Designing a minibinder against a bacterial alpha/beta hydrolase

A serine in a Gly-X-Ser-X-Gly motif, the usual seat of the catalytic nucleophile in this fold, is the landmark of the site. The target is a bacterial protein of the alpha/beta hydrolase superfamily, and the binder is a helical protein of 81 residues. All structures and binding effects described here come from computation, not measurement.

Target sequence: MPFDAATAHTLHTDHGPLHYYRAGTSGPAVVLLHGAMLDTAPLTWGRTLAALRDTCRLFAPDLPRHGGSRPWHGPTDQEGLEAVLATLLDHWELPRATVVGLSLGGAIAAGFAARHPERVDRLVLIAPGGMEGRRVAQGTTYLLLRAPLLLRLTTALFARAPRLLRATLAASLVDGARNPDFAEITALAEAEARATHAAGELILDDWQIHSYGWRRMRTDLRPLLSGITAPTLVVRGDKDTLVSLATVQEVAQRIPRAELVQVAEAGHLLPRDRPDEFHALLRGFLQKGHAHT

Starting binder: SEEIRRLRAGFREIYETSEDPASRAIARYALFLLDIYESPGNLPDEAKPNARLLRGKADPNNPDDRKETAELAKIFKLHMY

Predicted starting complex, target first:
Amino acid sequence: MPFDAATAHTLHTDHGPLHYYRAGTSGPAVVLLHGAMLDTAPLTWGRTLAALRDTCRLFAPDLPRHGGSRPWHGPTDQEGLEAVLATLLDHWELPRATVVGLSLGGAIAAGFAARHPERVDRLVLIAPGGMEGRRVAQGTTYLLLRAPLLLRLTTALFARAPRLLRATLAASLVDGARNPDFAEITALAEAEARATHAAGELILDDWQIHSYGWRRMRTDLRPLLSGITAPTLVVRGDKDTLVSLATVQEVAQRIPRAELVQVAEAGHLLPRDRPDEFHALLRGFLQKGHAHT
Amino acid sequence: SEEIRRLRAGFREIYETSEDPASRAIARYALFLLDIYESPGNLPDEAKPNARLLRGKADPNNPDDRKETAELAKIFKLHMY
Repeated sequence: MPFDAATAHTLHTDHGPLHYYRAGTSGPAVVLLHGAMLDTAPLTWGRTLAALRDTCRLFAPDLPRHGGSRPWHGPTDQEGLEAVLATLLDHWELPRATVVGLSLGGAIAAGFAARHPERVDRLVLIAPGGMEGRRVAQGTTYLLLRAPLLLRLTTALFARAPRLLRATLAASLVDGARNPDFAEITALAEAEARATHAAGELILDDWQIHSYGWRRMRTDLRPLLSGITAPTLVVRGDKDTLVSLATVQEVAQRIPRAELVQVAEAGHLLPRDRPDEFHALLRGFLQKGHAHT
Repeated sequence: SEEIRRLRAGFREIYETSEDPASRAIARYALFLLDIYESPGNLPDEAKPNARLLRGKADPNNPDDRKETAELAKIFKLHMY
């Protein structure tokens, strides 16, 4: 297991612990940022550390209030999470790095790369969040996210109803329960649901709570994208139902040095749906731009 | 409480008037949570698949329970963002 105790580390901050995994000893520095609900570094990046540790120095943090990064008392909105990335880069003594982000992690990566272009060598955005003015069921979702009682009840439900959690994960994977990693993914998500409930945290993720407005998203990073100077790879699974092709086409168009790749037969959790295809894309992208790092 | 009455009224209006199936599904879910919270013993498990599911008593051999699990899973998939 690439996510064992030997690879696990903790940075203690005034706001709480930042837990992370690292692997590899040489090559470009690559930071891997996971998504929102039920996610952790091992859940999204479980295959990726093993695949790339021979050629990269990999850093996979659990974001605040995920995995080992709890309890957390600092900000959890878009700018707060970008500040967490800056803190981690400083701790790792990385003046610059390649940043890879899935969904929520993509929003953090893109916002950070736009605001701190000098800190980002290359950028990889996998179905990035924060790139839409409206989402499905916008107003109704906003009302749910503004009801702390309902959020706490939902969190308790996921902690005690594993059939619902497993069905949710199966619906999120292109191969459903037949995904070779389904048992591992569900075990990690079940542990995360219990940890979230035990900590008094909210399963629908604080970044999402901060990001929704009544009629439109409060987090919309598209105006910032022209400030991203890093060579960028935008990746979407062709079966992704959360982030549309039109959305990632606009993201790639707004970023000056971007290319867009769709992966066939992959959904939103692309590094678990099609790990080999994803790793080949990432290796190719890192080799193209690898002059000096 | 007044907050619960406001929440119930808002989600009931959405459930009854919205043309968006995703909004209606979220509203239905929110209303069931409020029912269970206010009257935890009043909603019989056997009477409704959602009540059984929300109380951890869904029967995988019951087709209605499987359908409700799948429908709720679709709602929460929207939040695996």

Each round mutates the working design, the best binder so far, and is judged against it.

Round 1. Is Thr69Ile worth making in the binder?

Prediction: Not for binding; no change is expected. Thr69, in binder helix 4, grazes target Arg163, Leu164 and Ala167. Isoleucine settles against Arg163, but the closer contact brings no net benefit, so threonine stays.

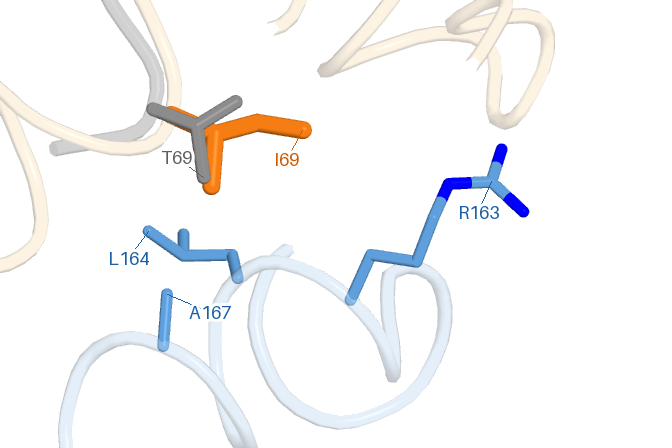
Thr69Ile beside target Arg163, Leu164 and Ala167, with the old side chain gray, the new one orange and target residues blue. These views use one predicted model apiece and draw its polar contacts as dashes; the text goes by what most predictions agree on, which may be fewer bonds.

Round 2. Would I regret ordering Leu34Ile?

Prediction: Not really; modelled binding is unchanged. Leu34, in binder helix 2, rests on target Leu150. Isoleucine, equally hydrophobic but branched nearer the backbone, only brushes it. The looser fit seems tolerable, but is not adopted.

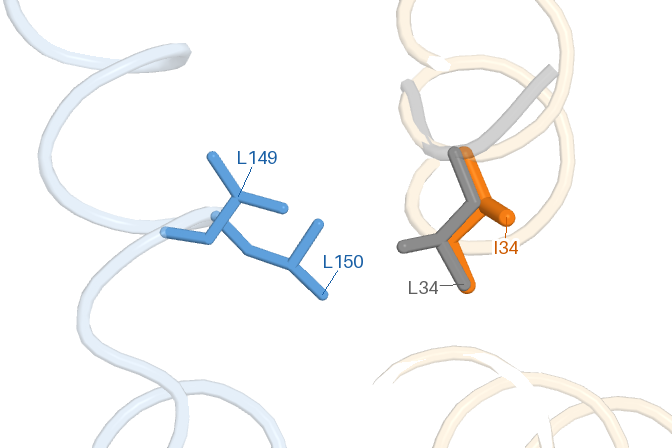
Leu34Ile with target Leu149 and Leu150.

Round 3. Is Ala27Glu bad news for the binder?

Prediction: Yes, binding is expected to weaken. Both residues at this helix 2 position only skim target Thr140. Nearby, binder Ser23 loses its hydrogen bond and packing with Thr140, and binder Ile26 leaves target Leu144. The carboxylate may unsettle this stretch of helix, and alanine is retained.

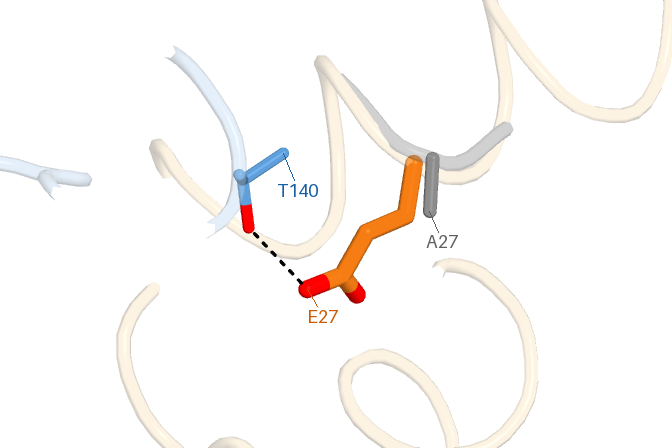
Ala27Glu with target Thr140.

Round 4. Does Arg55Ile bind less well than the working design?

Prediction: No, it is computed to bind about as well. Arg55, in binder helix 3, has only a glancing contact with target Arg160, and isoleucine makes no lasting contact. Little seems at stake here, and arginine remains.

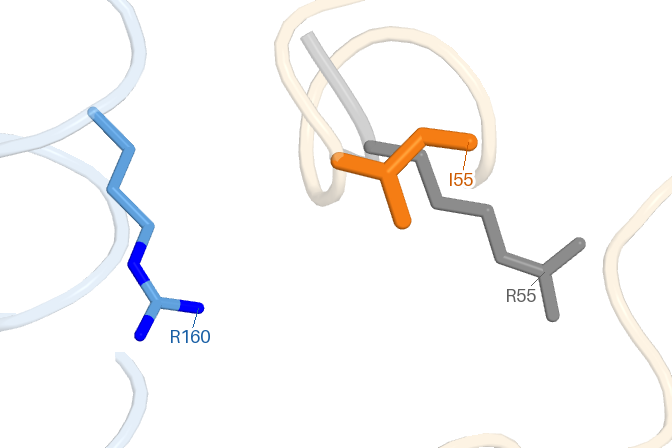
Arg55Ile with target Arg160.

Round 5. Does Ala27Arg/Tyr81Phe push affinity up or down?

Prediction: Neither direction, as modelled. Binder Arg27 skims target Thr140 as alanine does, hinting that size alone is not glutamate's problem. The binder's terminal Tyr81 lies against target Gly129, Arg135, Trp207 and Leu242, hydrogen bonds to the Gly130 backbone, and uses its own backbone to bond with Ser103 and Leu104.

Phenylalanine, lacking the hydroxyl, moves to target Asp39, Leu43, Leu169, Ser172 and Leu269, with backbone bonds to Met37, Ser103 and His268. One berth may compensate for the other. Neither mutation is kept.

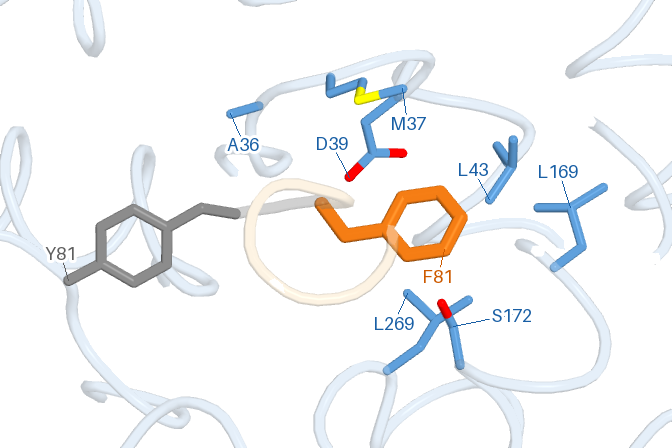
Tyr81Phe, with the old binder laid onto the new pose, among target residues including Met37, Asp39, Leu43, Leu169 and Leu269.

Round 6. Is Ser23Ala worth a try?

Prediction: Not for binding, which is expected to hold level. Ser23, in binder helix 2, nestles against target Thr140 and hydrogen bonds to it, whereas alanine just grazes Thr140 and Ala137. Serine stays, but its bond appears dispensable, so that loss alone is unlikely to explain round 3.

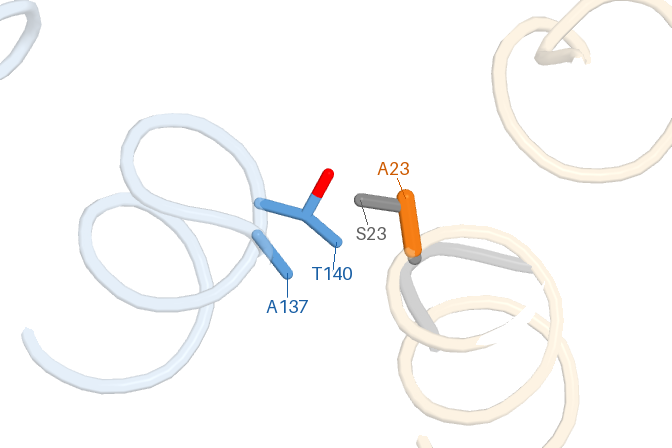
Ser23Ala with target Ala137 and Thr140.

Round 7. Is Leu54Val something I would regret ordering?

Prediction: Not really; predicted binding is much the same. Leu54, in binder helix 3, leans on target Leu157 and bonds through its backbone to Arg160. The shorter valine loses that bond and scarcely reaches Leu157. The contacts do not explain why this costs nothing, and leucine is retained.

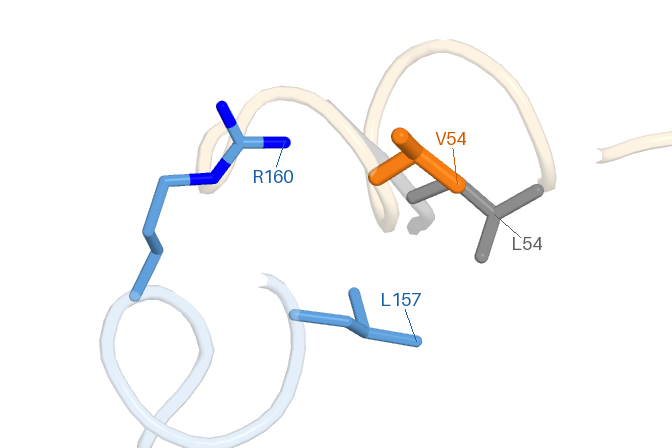
Leu54Val with target Leu157 and Arg160.

Round 8. Does Tyr37Trp spell bad news for binding?

Prediction: No, the computed effect is neither good nor bad. Either ring on binder helix 2 covers target Leu149 and Leu153. The larger one finds no additional partner, and tyrosine stays.

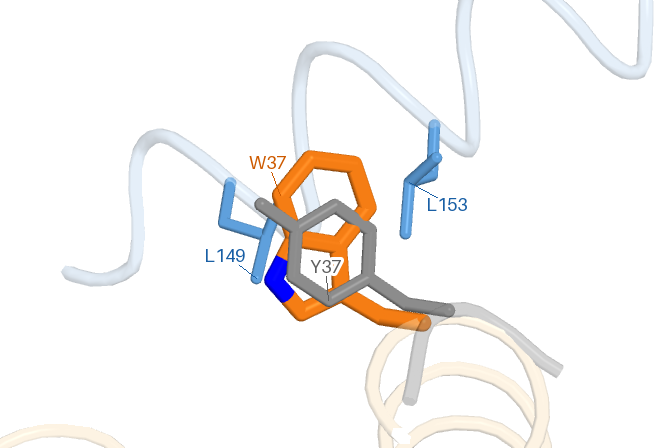
Tyr37Trp with target Leu149 and Leu153.

Round 9. Does the Met80Phe variant hold the target less well?

Prediction: No, it is expected to do just as well. Flexible Met80, in the binder's tail, fits among target Met37, Leu38, Thr168 and Leu169. The rigid ring keeps Met37 and exchanges the rest for Leu204, apparently an even trade. The working design is unchanged.

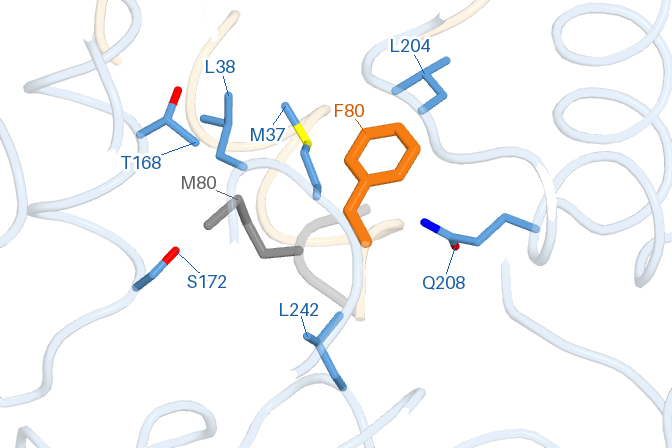
Met80Phe among target residues including Met37, Leu38, Thr168 and Leu204.

Round 10. Which way does His79Phe move affinity?

Prediction: Up, as modelled. His79, at the end of binder helix 4, contacts target Thr141 and Leu204 and bonds through its backbone to Gln208. Phenylalanine preserves all this, adds packing with Met37, Leu145 and Gln208, and forms a backbone bond with Met37. This largely nonpolar pocket probably suits a phenyl ring better than a polar imidazole. His79Phe enters the working design.

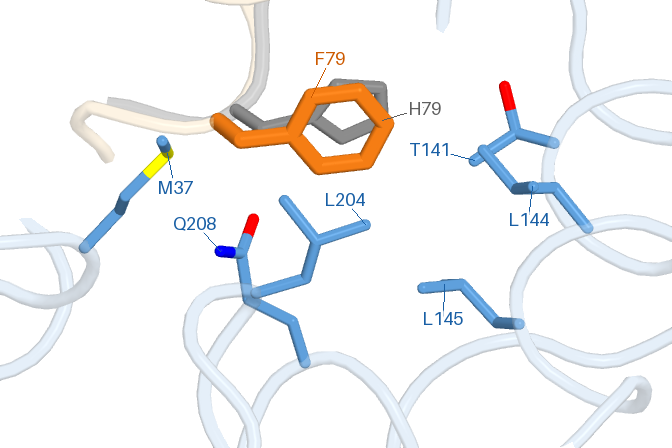
His79Phe with target Met37, Thr141, Leu144, Leu145, Leu204 and Gln208.

Round 11. Would Tyr37Glu be worthwhile?

Prediction: Not for binding; no shift is predicted. Glutamate on binder helix 2 still meets target Leu153 but gives up Leu149. Together with the tryptophan result, this suggests a permissive position. The mutation is set aside.

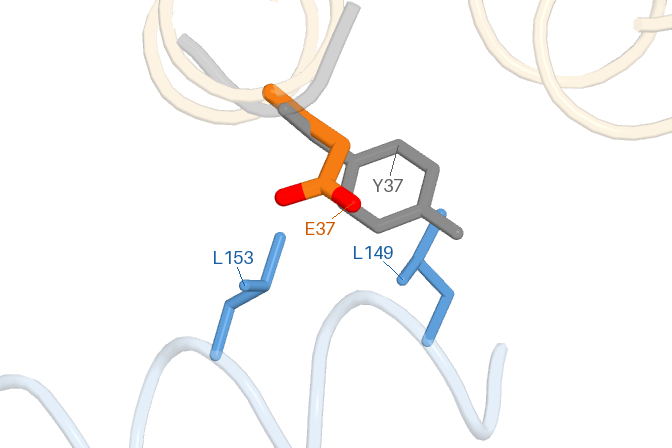
Tyr37Glu with target Leu149 and Leu153.

Round 12. Would I be sorry to order Phe32Leu/Glu71Arg?

Prediction: No, predicted binding improves greatly. Neither position, in binder helices 2 and 4 respectively, has a stable target contact before or after. Elsewhere, binder Leu53 gains target Ala161, and binder Leu54 gains target Leu153 and Ala156, while binder Tyr29, Tyr37 and Phe76 each shed some packing.

The pair may change how the binder's helices settle together, seating helix 3 better. That is an inference, and neither mutation can be credited alone. Both are carried forward alongside His79Phe.

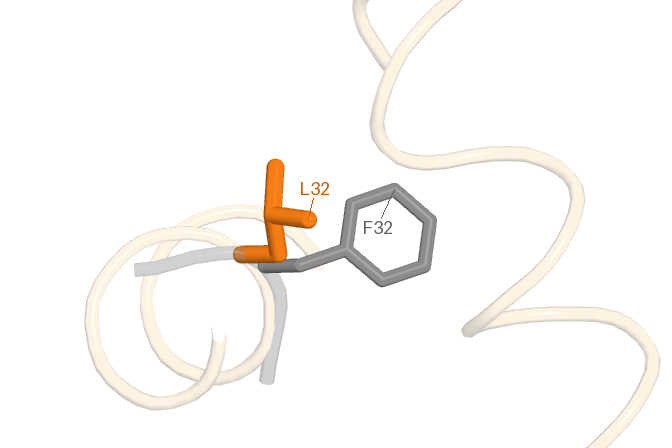
Phe32Leu, with no target residue close enough to be drawn.

Round 13. Is Asp20Glu/Leu53Glu bad news for the interface?

Prediction: Yes, a large fall in binding is expected. Asp20, in a binder loop, brushes target Val136 and Ala137; the longer glutamate rests on Ala137 and bonds to its backbone. In helix 3, replacing Leu53 turns packing with target Ala161 into faint contact with Leu157, Ala161 and Leu164, and binder Leu54 loses target Leu153 and Ala156. A charge facing this greasy surface is the likelier culprit, though it is not tested alone. Both mutations are dropped.

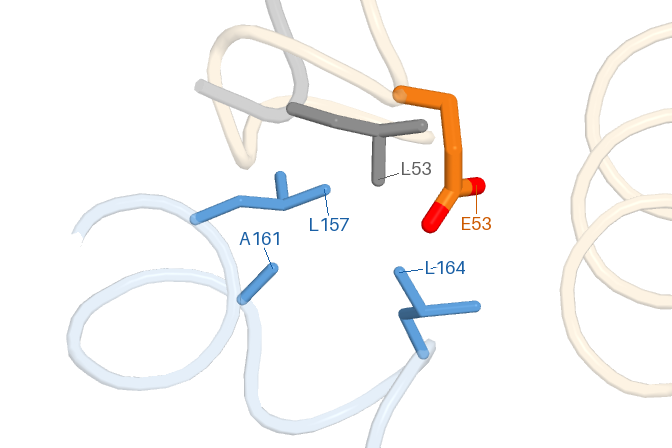
Leu53Glu with target Leu157, Ala161 and Leu164.

Round 14. Does Phe76Lys/Tyr81Ile bind less well than the working design?

Prediction: Yes, it is modelled to bind far less well. Phe76, in binder helix 4, sits against target Thr154, Phe158 and Leu204; lysine instead brings a charged side chain to Met37, Phe158 and Thr168. Binder Ile81 loses all of tyrosine's hydrogen bonds and keeps only target Arg135. Burying a charge and loosening the tail could both hurt, but their shares cannot be separated. The pair is discarded.

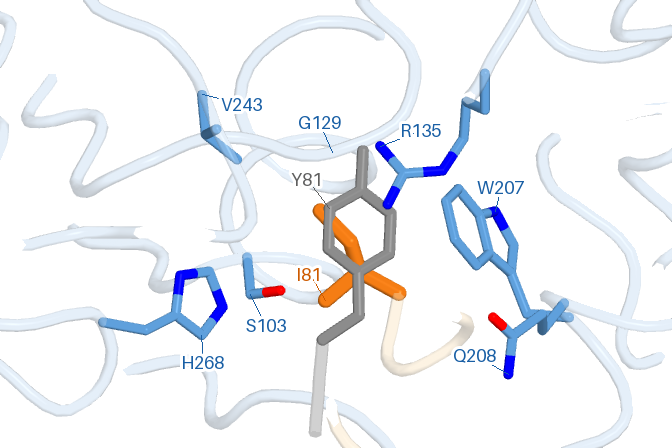
Tyr81Ile among target residues including Ser103, Gly129, Arg135, Trp207 and Gln208.

Round 15. Does Tyr81Phe on its own raise or lower affinity?

Prediction: Neither, by the computed result. Much as in round 5, the ring leaves target Arg135 and Trp207 for Asp39, Leu43, Leu169 and Leu269. Its backbone still bonds to target Ser103, and now to Ala36 and Met37. The site seems to offer an aromatic residue alternative seats of similar value. Tyrosine stays.

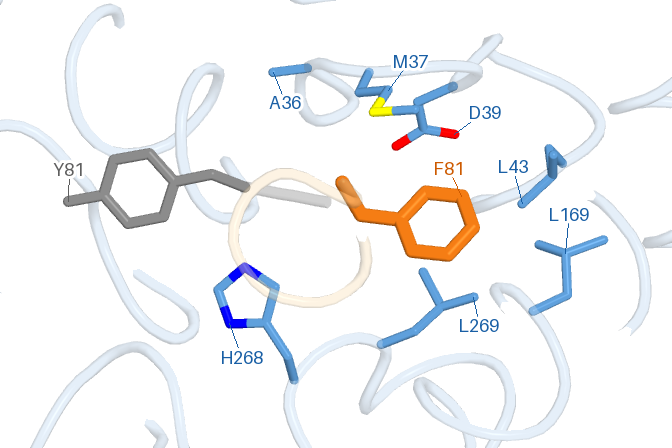
Tyr81Phe with target Ala36, Met37, Asp39, Leu43, Leu169, His268 and Leu269.

Round 16. Is Tyr29Phe/Leu72Trp worth making?

Prediction: Probably not; binding is predicted to fall. Tyr29, in binder helix 2, hydrogen bonds to target Thr154 and lies on Leu157, while phenylalanine simply rests against Thr154. In helix 4, tryptophan hardly engages target Leu164, which Leu72 fits against. The helix 3 contacts gained in round 12 also vanish. The missing hydroxyl, the bulky indole or both may be responsible, and neither mutation is kept.

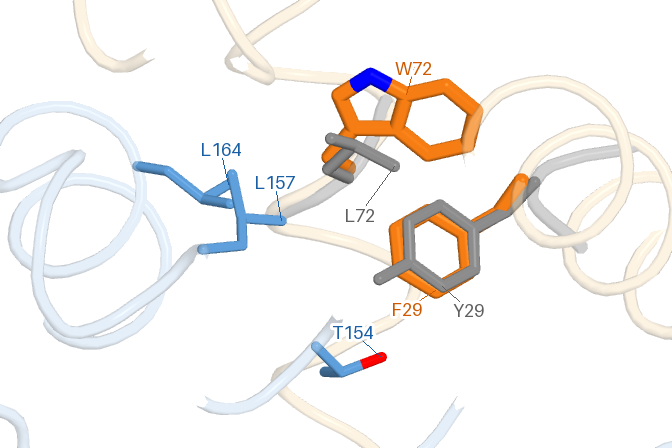
Tyr29Phe/Leu72Trp with target Thr154, Leu157 and Leu164.

Round 17. Would I regret choosing Ser23Ala/Pro60Glu?

Prediction: Not really; expected binding is about the same. Binder Ala23 again forfeits the hydrogen bond to target Thr140, while binder Asp20 picks one up with the target's Ala137 backbone. In the loop after helix 3, Glu60 lies against target Arg163 as proline does, with no evident reward for the opposite charges. The pair is not adopted.

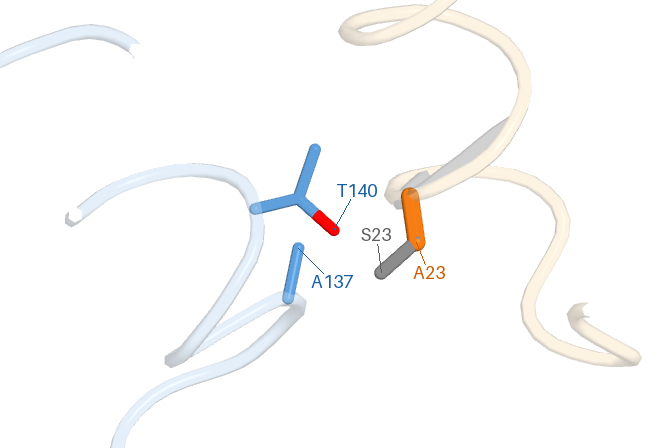
Ser23Ala beside target Ala137 and Thr140.

The best design overall is Phe32Leu/Glu71Arg/His79Phe. It is predicted to bind far better than the starting binder, and its interface is modelled with confidence.

Final binder: SEEIRRLRAGFREIYETSEDPASRAIARYALLLLDIYESPGNLPDEAKPNARLLRGKADPNNPDDRKETARLAKIFKLFMY

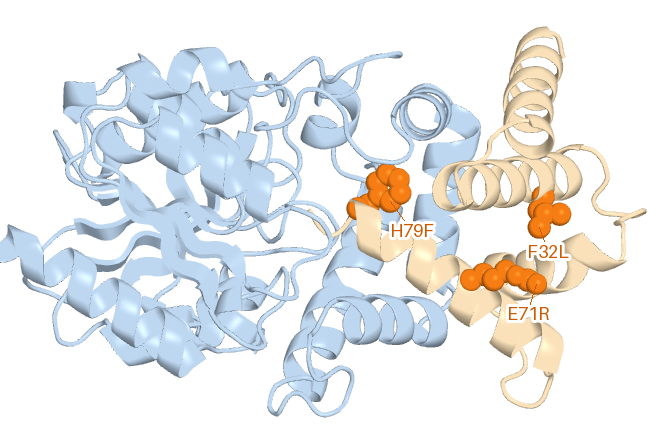
The whole final complex, with the target pale blue, the binder pale orange and the side chains of Phe32Leu/Glu71Arg/His79Phe as orange spheres.

The predictions favor a binder that covers the target's leucine-rich helices with nonpolar side chains and reaches target Ser103 with its tail. Binder Phe11, Ile26, Leu33, Leu53, Leu54 and Leu72 supply much of that cover, with Tyr29 bonding to target Thr154. Toward the tail, the favored arrangement is Phe76, phenylalanine over histidine at 79, a hydrophobic residue at 80, and tyrosine or phenylalanine at 81. Binder Leu32 and Arg71 are favored as a pair despite lying off the interface, while positions 23, 34, 37, 55, 60 and 69 tolerate the substitutions tried.

The predictions argue against glutamate at binder position 27. On the less certain evidence of paired mutations, they also discourage charge at 53 or 76, a nonaromatic residue at 81, and removing the Tyr29 hydroxyl while enlarging Leu72.